Reading a minibinder interface on ribosomal protein uL22

The binder covers a mostly helical surface of large ribosomal subunit protein uL22, where nonpolar side chains lie among charged and polar ones.

Target sequence: MEVLAKHRFARTSAQKARLVADQIRGLPVAKALEILTFSPKKAAVLVKKVLDSAIANAEHNEGADIDELKVGAVFVDEGPTMKRIMPRAKGRADRIMKRTSHITVVVSDR

Starting minibinder, 94 residues: PSSEEELKYKIFGYLFSFIAENDRKYSEEDREAVRRLKERRKKKVEKAMRKVSEEERRRILDEIIEKVRFGRDNFPERREYFQILYEVLERLRR

The two are predicted to dock like this:
């Protein structure tokens, strides 16, 4: 059984999110939760939200037991980037340039 | 996994139910179902605790509590979550 959750337009770069994804790929969910809960990285908060959703989906939809779940795949795709039109501050109302990413976490009992 | 690793995994599974309760996804669900899940996971922690010595149990809980204190003191945006975890762990340690 495999269950996933996806979060599009996460406010972190794909590179930062991939570093976090690499830390948890293939681990038991409980170990992944430990790593993400205590990680100082801002991207870990976003990845943990997706992992939390994947676990909840597995429990709700499939009756899965968290003790039997592992992190299977973690995909990070680059999302849109909006470049700043006015690089110097001119008061408020300027567009803020942000890299984004699309984060997918798959949990499974295999 | 070793009996010590099993205990750590069960503890984090139990703690997850308190973090998830503060997530909007779980706040819309039946609170009775959440309470039953917490009790089920607490019993799994208690079963895993019987597989280790009292000294090992205390060491593991103290280690996790120290990490939670560090997180509470150093991650202001998540201070309330770490405080909830601290309180749950203190009840388990007793």
């Amino acid at each position: 059984m495999e269950v996933l959750a996806k979060h599009r337009f996460a406010r972190t770069s794909a590179q930062k999110a991939r570093l976090v994804a690499d830390q948890i790929r293939g681990l038991p969910v409980a170990k992944a939760l430990e790593i993400l809960t205590f990680s100082p990285k801002k991207a870990a908060v976003l990845v943990k939200k997706v992992l939390d959703s994947a676990i909840a989906n597995a429990e709700h939809n499939e009756g899965a037991d968290i003790d039997e779940l592992k992190v299977g795949a973690v995909f990070v795709d680059e999302g849109p980037t909006m470049k700043r039109i006015m690089p110097r501050a001119k008061g408020r109302a300027d567009r803020i340039m942000k890299r984004t990413s699309h984060i997918t976490v798959v949990v499974s009992d295999r | 996994p070793s009996s010590e690793e099993e205990l750590k995994y069960k503890i984090f599974g139990y703690l997850f139910s308190f973090i998830a309760e503060n997530d909007r996804k779980y706040s819309e669900e039946d609170r009775e179902a959440v309470r039953r899940l917490k009790e089920r996971r607490k019993k799994k922690v208690e079963k895993a605790m019987r597989k280790v010595s009292e000294e090992e149990r205390r060491r593991i809980l103290d280690e996790i509590i120290e990490k939670v204190r560090f997180g509470r003191d150093n991650f202001p945006e998540r201070r309330e979550y770490f405080q909830i975890l601290y309180e749950v762990l203190e009840r388990l340690r007793r």

All structures and outcomes here are computed, so each verdict reflects a predicted interface and no measured affinity. Every mutant is made from, and compared with, the best design so far, called the reference. Substitutions always name binder residues.

1. If we swap in F16Y, does the binder hold the target any differently? Prediction: Not really; the hold is about the same. In helix 1, F16 rests against target L33, D52, I55 and I66. Tyrosine keeps L33 but otherwise meets target E34, T37 and F38, so one set of contacts may compensate for the other. The start remains the reference.

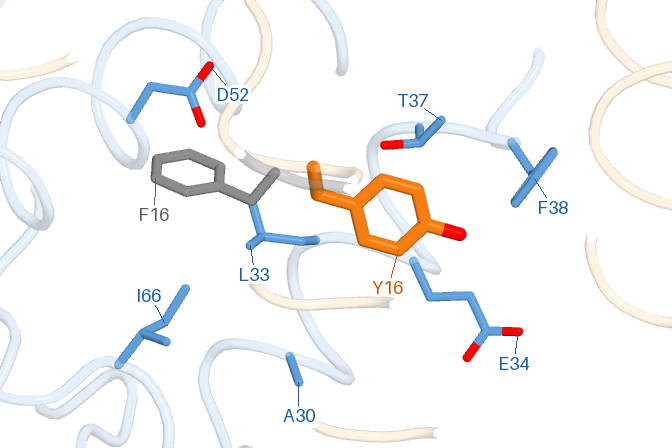
F16Y, with the old side chain gray, the new one orange, and target residues including L33, F38 and D52 blue. Throughout, dashed lines are the polar contacts of just the one model drawn; only those that persist from model to model count as bonds in the text.

2. Is F16V with K44E affinity-enhancing, affinity-reducing or neutral? Prediction: Affinity-reducing. The mutant cannot be placed reliably. Valine is much smaller than the ring it replaces, and glutamate reverses a helix 2 charge that pairs with target D65 and D67. Either could be responsible.

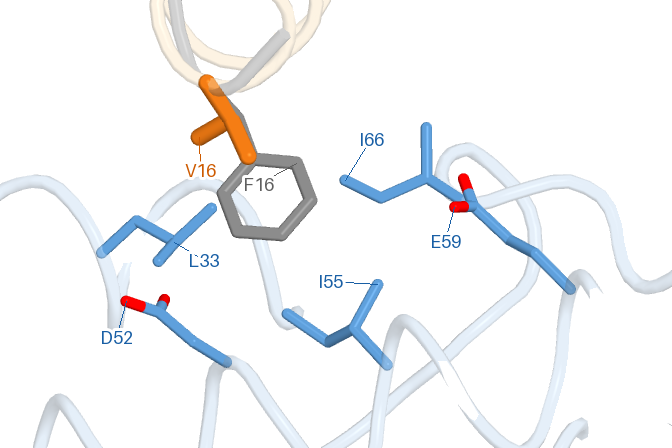
F16V, overlaid on the reference pose, near target L33, D52, I55 and I66.

3. Which binds more strongly, the reference or the mutant carrying R41Q and K67A? Prediction: The reference. Its R41 pairs with target E59 and touches I66, while its K67, in helix 3, pairs with target E34 and touches F38. The mutant's pose is uncertain, and the effects of removing these two charges cannot be separated.

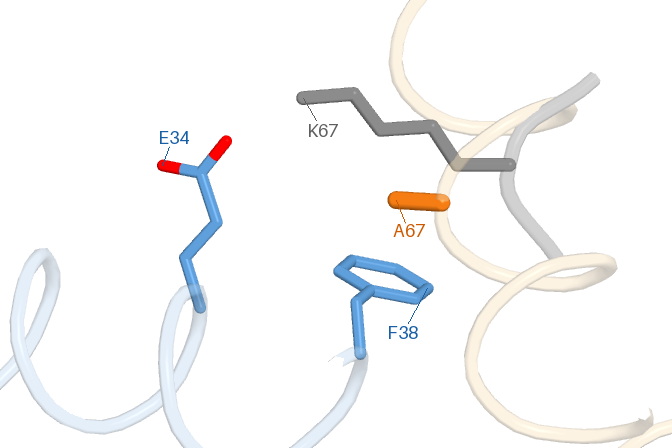
K67A, overlaid on the reference pose, beside target E34 and F38.

4. Does K10G improve or worsen binding? Prediction: It worsens it. Binder K10 forms a salt bridge with target D67, and the mutant has no dependable pose. Glycine also makes the backbone more flexible, so the cost may come from a less stable helix 1.

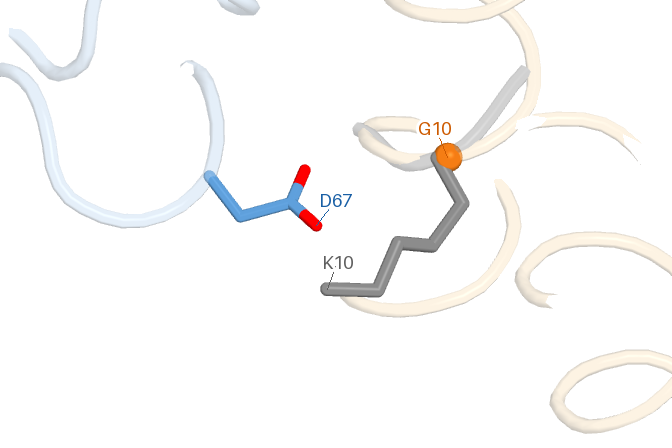
K10G, overlaid on the reference pose, beside target D67.

5. Would a mutant with F12H and V68I lose grip on the target? Prediction: Yes, its grip would loosen. Binder F12 and V68 both lean on target F38, and F12 also meets target E34. A more polar ring or a bulkier neighbour might disturb this cluster, but the mutant's placement is too uncertain to tell.

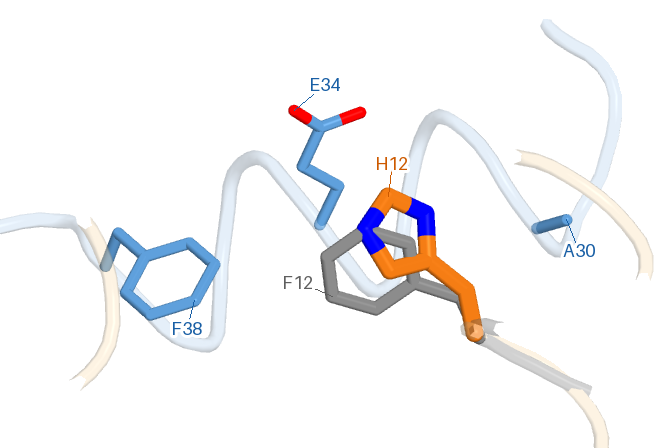
F12H, overlaid on the reference pose, with target A30, E34 and F38.

6. Do R41M and R78A together compromise recognition? Prediction: Yes, recognition is compromised. Methionine cannot form R41's salt bridge with target E59. Alanine removes a loop side chain that hydrogen-bonds to the target's T37 backbone and touches V45. With no trustworthy pose, either loss remains a plausible cause.

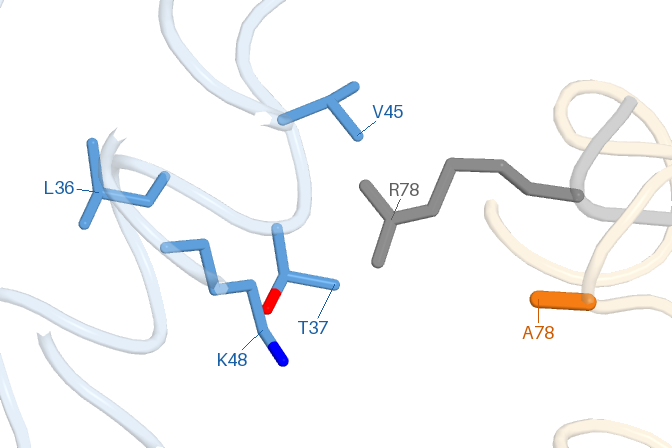
R78A with target L36, T37, V45 and K48.

7. If we introduce Y9N and A33R, does the binder's hold change? Prediction: Yes, it holds on far better. In helix 1, Y9 touches target P28 and A30, whereas the smaller asparagine keeps only A30. In helix 2, A33 has no steady contact, and arginine just grazes target H60. Binder K67 also loses its bridge to target E34. These contacts do not explain so large a gain, and neither substitution is tested alone. This mutant becomes the reference.

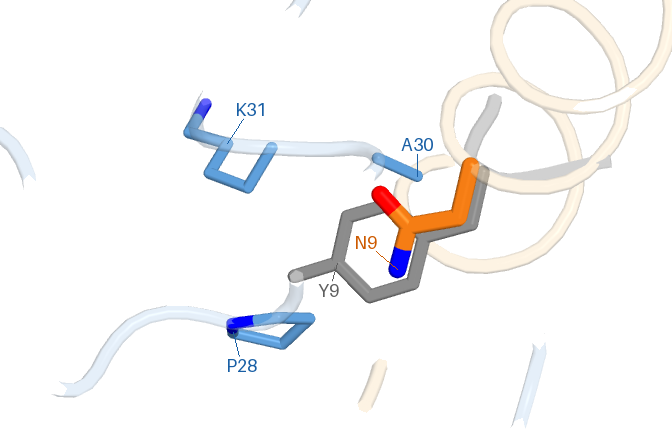
Y9N with target P28, A30 and K31.

8. In this new background, is F16Y affinity-enhancing, affinity-reducing or neutral? Prediction: Strongly affinity-reducing. This time tyrosine stays among target L33, D52, I55 and I66, adding a hydrogen bond to the D52 backbone, while binder R40 and R41 gain bridges to target D65. Fitting a hydroxyl into this site may cost more than those bonds return, a cost the first mutant perhaps avoids by placing its ring elsewhere.

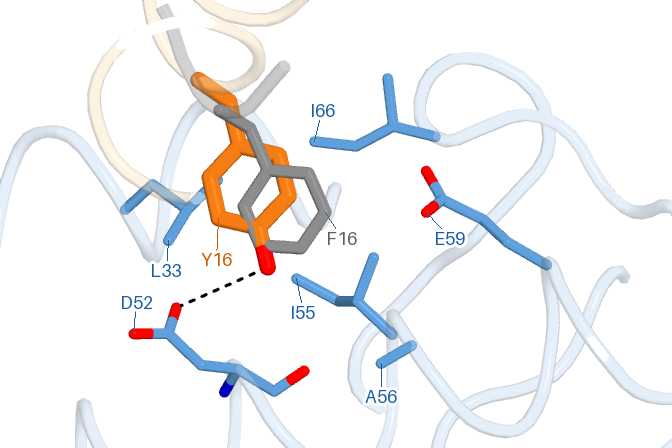
F16Y among target L33, D52, I55 and I66.

9. Ranking K8Y with N9D against the reference, which binds more strongly? Prediction: The reference, by a wide margin. Its K8 brushes target E34, and its N9 rests on target A30. Both substitutions make helix 1 more negative near the acidic E34, which might be unfavourable, though no reliable pose confirms this.

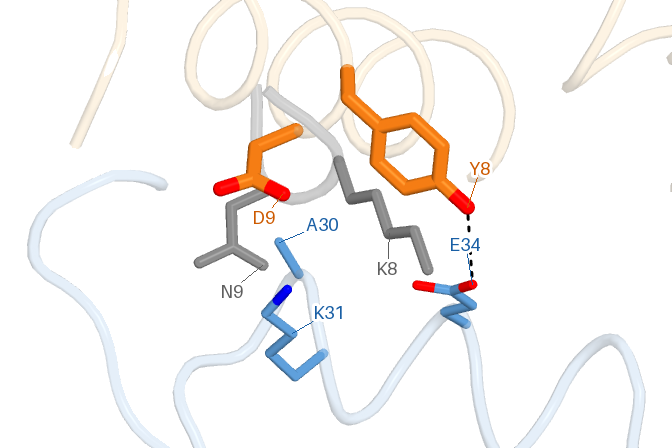
K8Y and N9D with target A30, K31 and E34.

10. Can you tell whether D30Y improves or worsens binding? Prediction: It improves it. In helix 2, D30 scarcely reaches target H60. Tyrosine lies against target A56, E59 and H60 and hydrogen-bonds to E59, while binder K25 gains a hydrogen bond to target S53. The ring probably helps by covering more surface and replacing a negative charge near E59. The reference now includes D30Y.

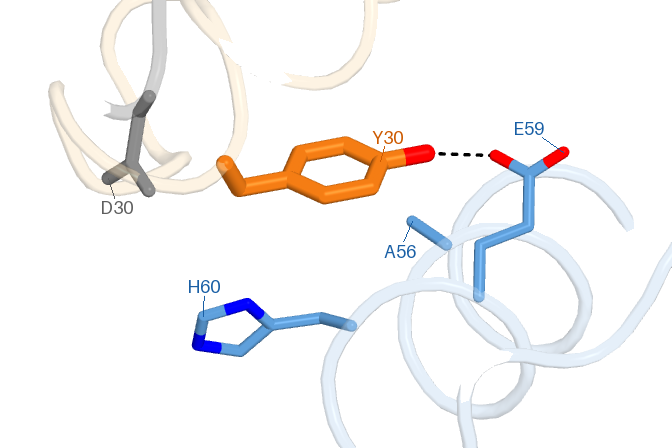
D30Y with target A56, E59 and H60.

11. If the I64L mutant were made, would it lose grip? Prediction: No, its grip would tighten. In helix 3, I64 only skims target F38, whereas leucine settles against it. The two are the same size, so branching farther from the backbone seems to fit better. New contacts also join binder K8 to target E34, binder F12 to target L33, and binder Y26 to the target's D52 backbone. I64L is carried forward.

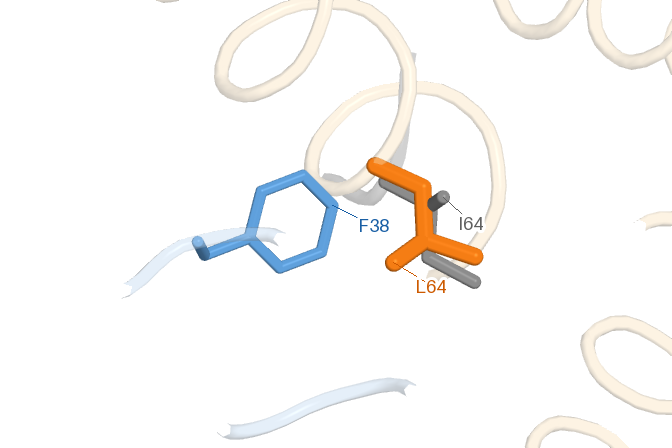
I64L beside target F38.

12. Does Y26H with V68W compromise recognition? Prediction: Yes, severely. The binder's loop residue Y26 hydrogen-bonds to the target's D52 backbone and touches A56, while histidine makes no lasting contact. Tryptophan still meets target F38, but the pose shifts, and target E34 pairs with binder K67 instead of K8. Lost loop contacts, added bulk or both could be to blame.

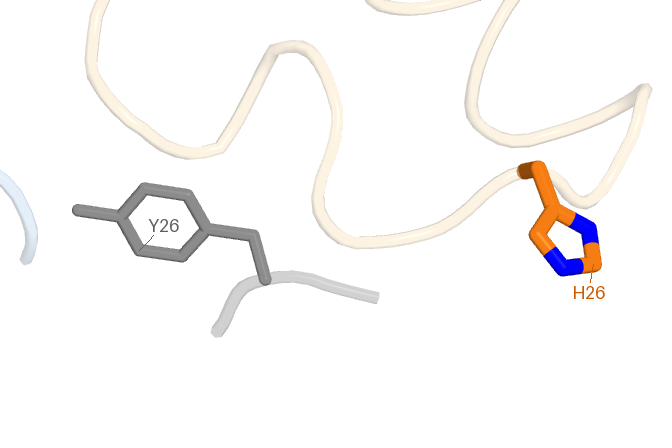
Y26H, with the old binder overlaid on the new pose and no target residue near enough to draw.

13. With F12I and F16Y swapped in, does the binder hold on any differently? Prediction: Yes, its hold is far weaker. Isoleucine keeps target L33 and E34 but loses A30 and F38. Tyrosine leaves target I55 and I66 and bonds to the K48 backbone. Both give up nonpolar contacts, so both may contribute.

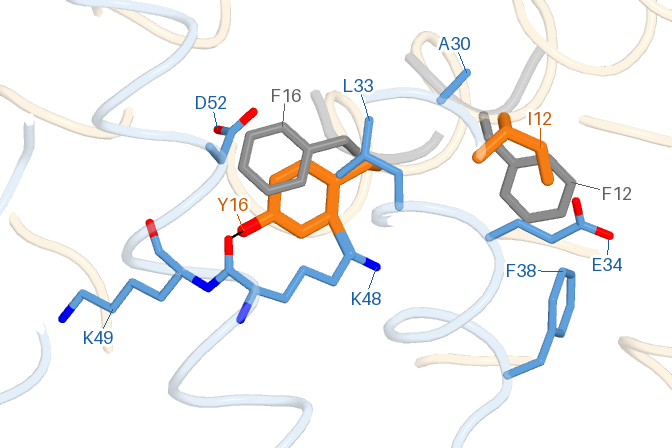
F12I and F16Y, with the old binder overlaid on the new pose, near target L33, E34, F38, K48 and D52.

14. Would you classify F12E with Y30E as affinity-enhancing, affinity-reducing or neutral? Prediction: Sharply affinity-reducing. No convincing pose emerges. In the reference, these two rings cover patches containing target E34 and E59 respectively, so glutamates probably sacrifice packing and add repulsion.

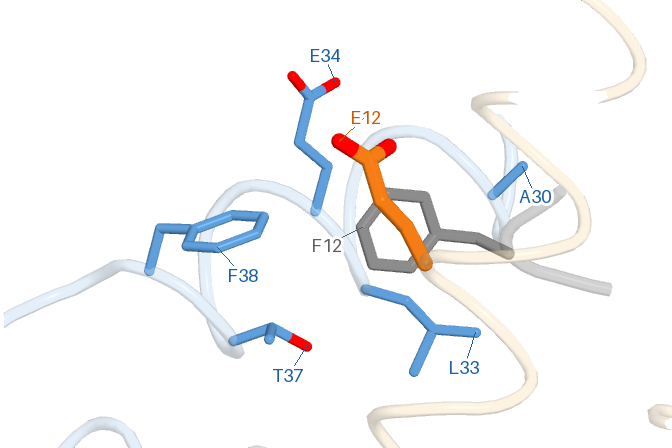
F12E with target A30, L33, E34 and F38.

15. Which binds more strongly, K10L or the reference? Prediction: Neither; they look equivalent. Leucine gives up the salt bridge and hardly reaches target D67, so that bridge appears dispensable here. Unlike glycine, leucine suits a helix, which may explain the contrast with K10G, although the backgrounds differ. The reference keeps K10.

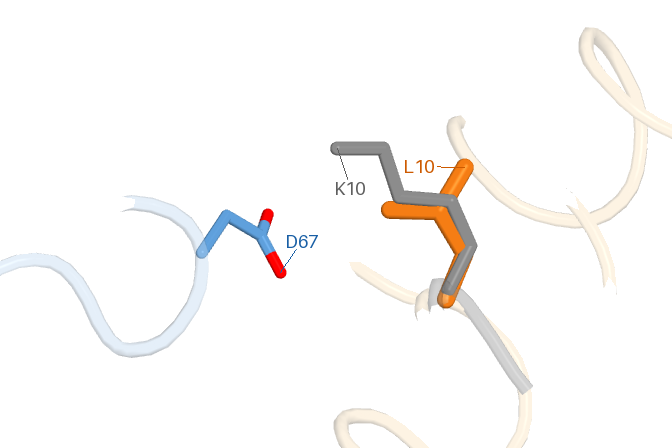
K10L beside target D67.

16. Does R41K improve or worsen binding? Prediction: It worsens it greatly. Lysine preserves the bridge from helix 2 to target E59 but loses contact with target I66. Elsewhere, binder K67 replaces K8 as the partner of target E34. Arginine's reach and broad, flat tip may supply packing that charge alone cannot.

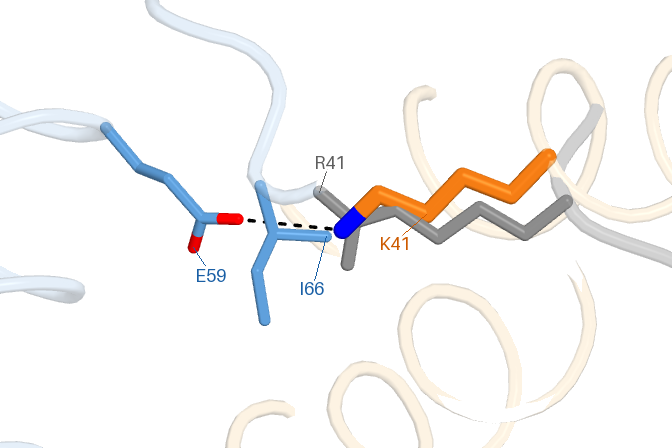
R41K with target E59 and I66.

The best design overall is mutant 11, which carries Y9N, D30Y, A33R and I64L and is predicted to bind far better than the start.

Final sequence: PSSEEELKNKIFGYLFSFIAENDRKYSEEYRERVRRLKERRKKKVEKAMRKVSEEERRRILDELIEKVRFGRDNFPERREYFQILYEVLERLRR

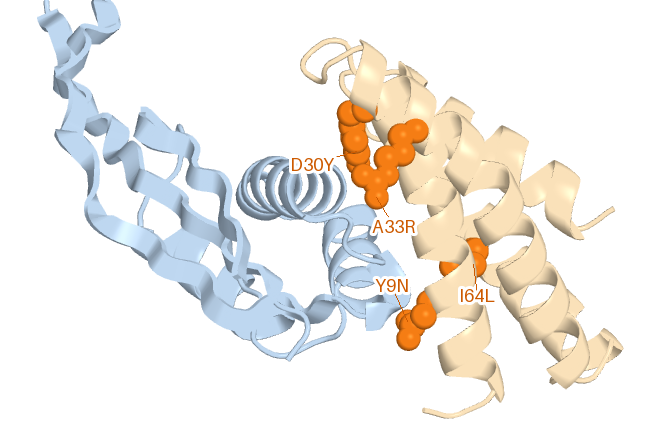
The final complex, with the target pale blue, the binder pale orange and side chains that differ from the start as orange spheres.

The predictions favor a binder with phenylalanines at 12 and 16, covering target L33, F38, I55 and I66, and leucine at 64 joining binder V68 against F38. They favor tyrosine at 30 over target A56, E59 and H60, and arginine at 41 to reach both E59 and I66. Binder N9 and R33 are supported as a pair. Keeping binder Y26, K44, K67 and R78 looks prudent, though each is changed only alongside another residue.

Binder position 10 accepts lysine or leucine, but glycine is disfavored. The predictions also argue against lysine at 41, against tyrosine at 16 once N9 and R33 are present and, less directly, against new negative charges near target E34, E59, D65 and D67.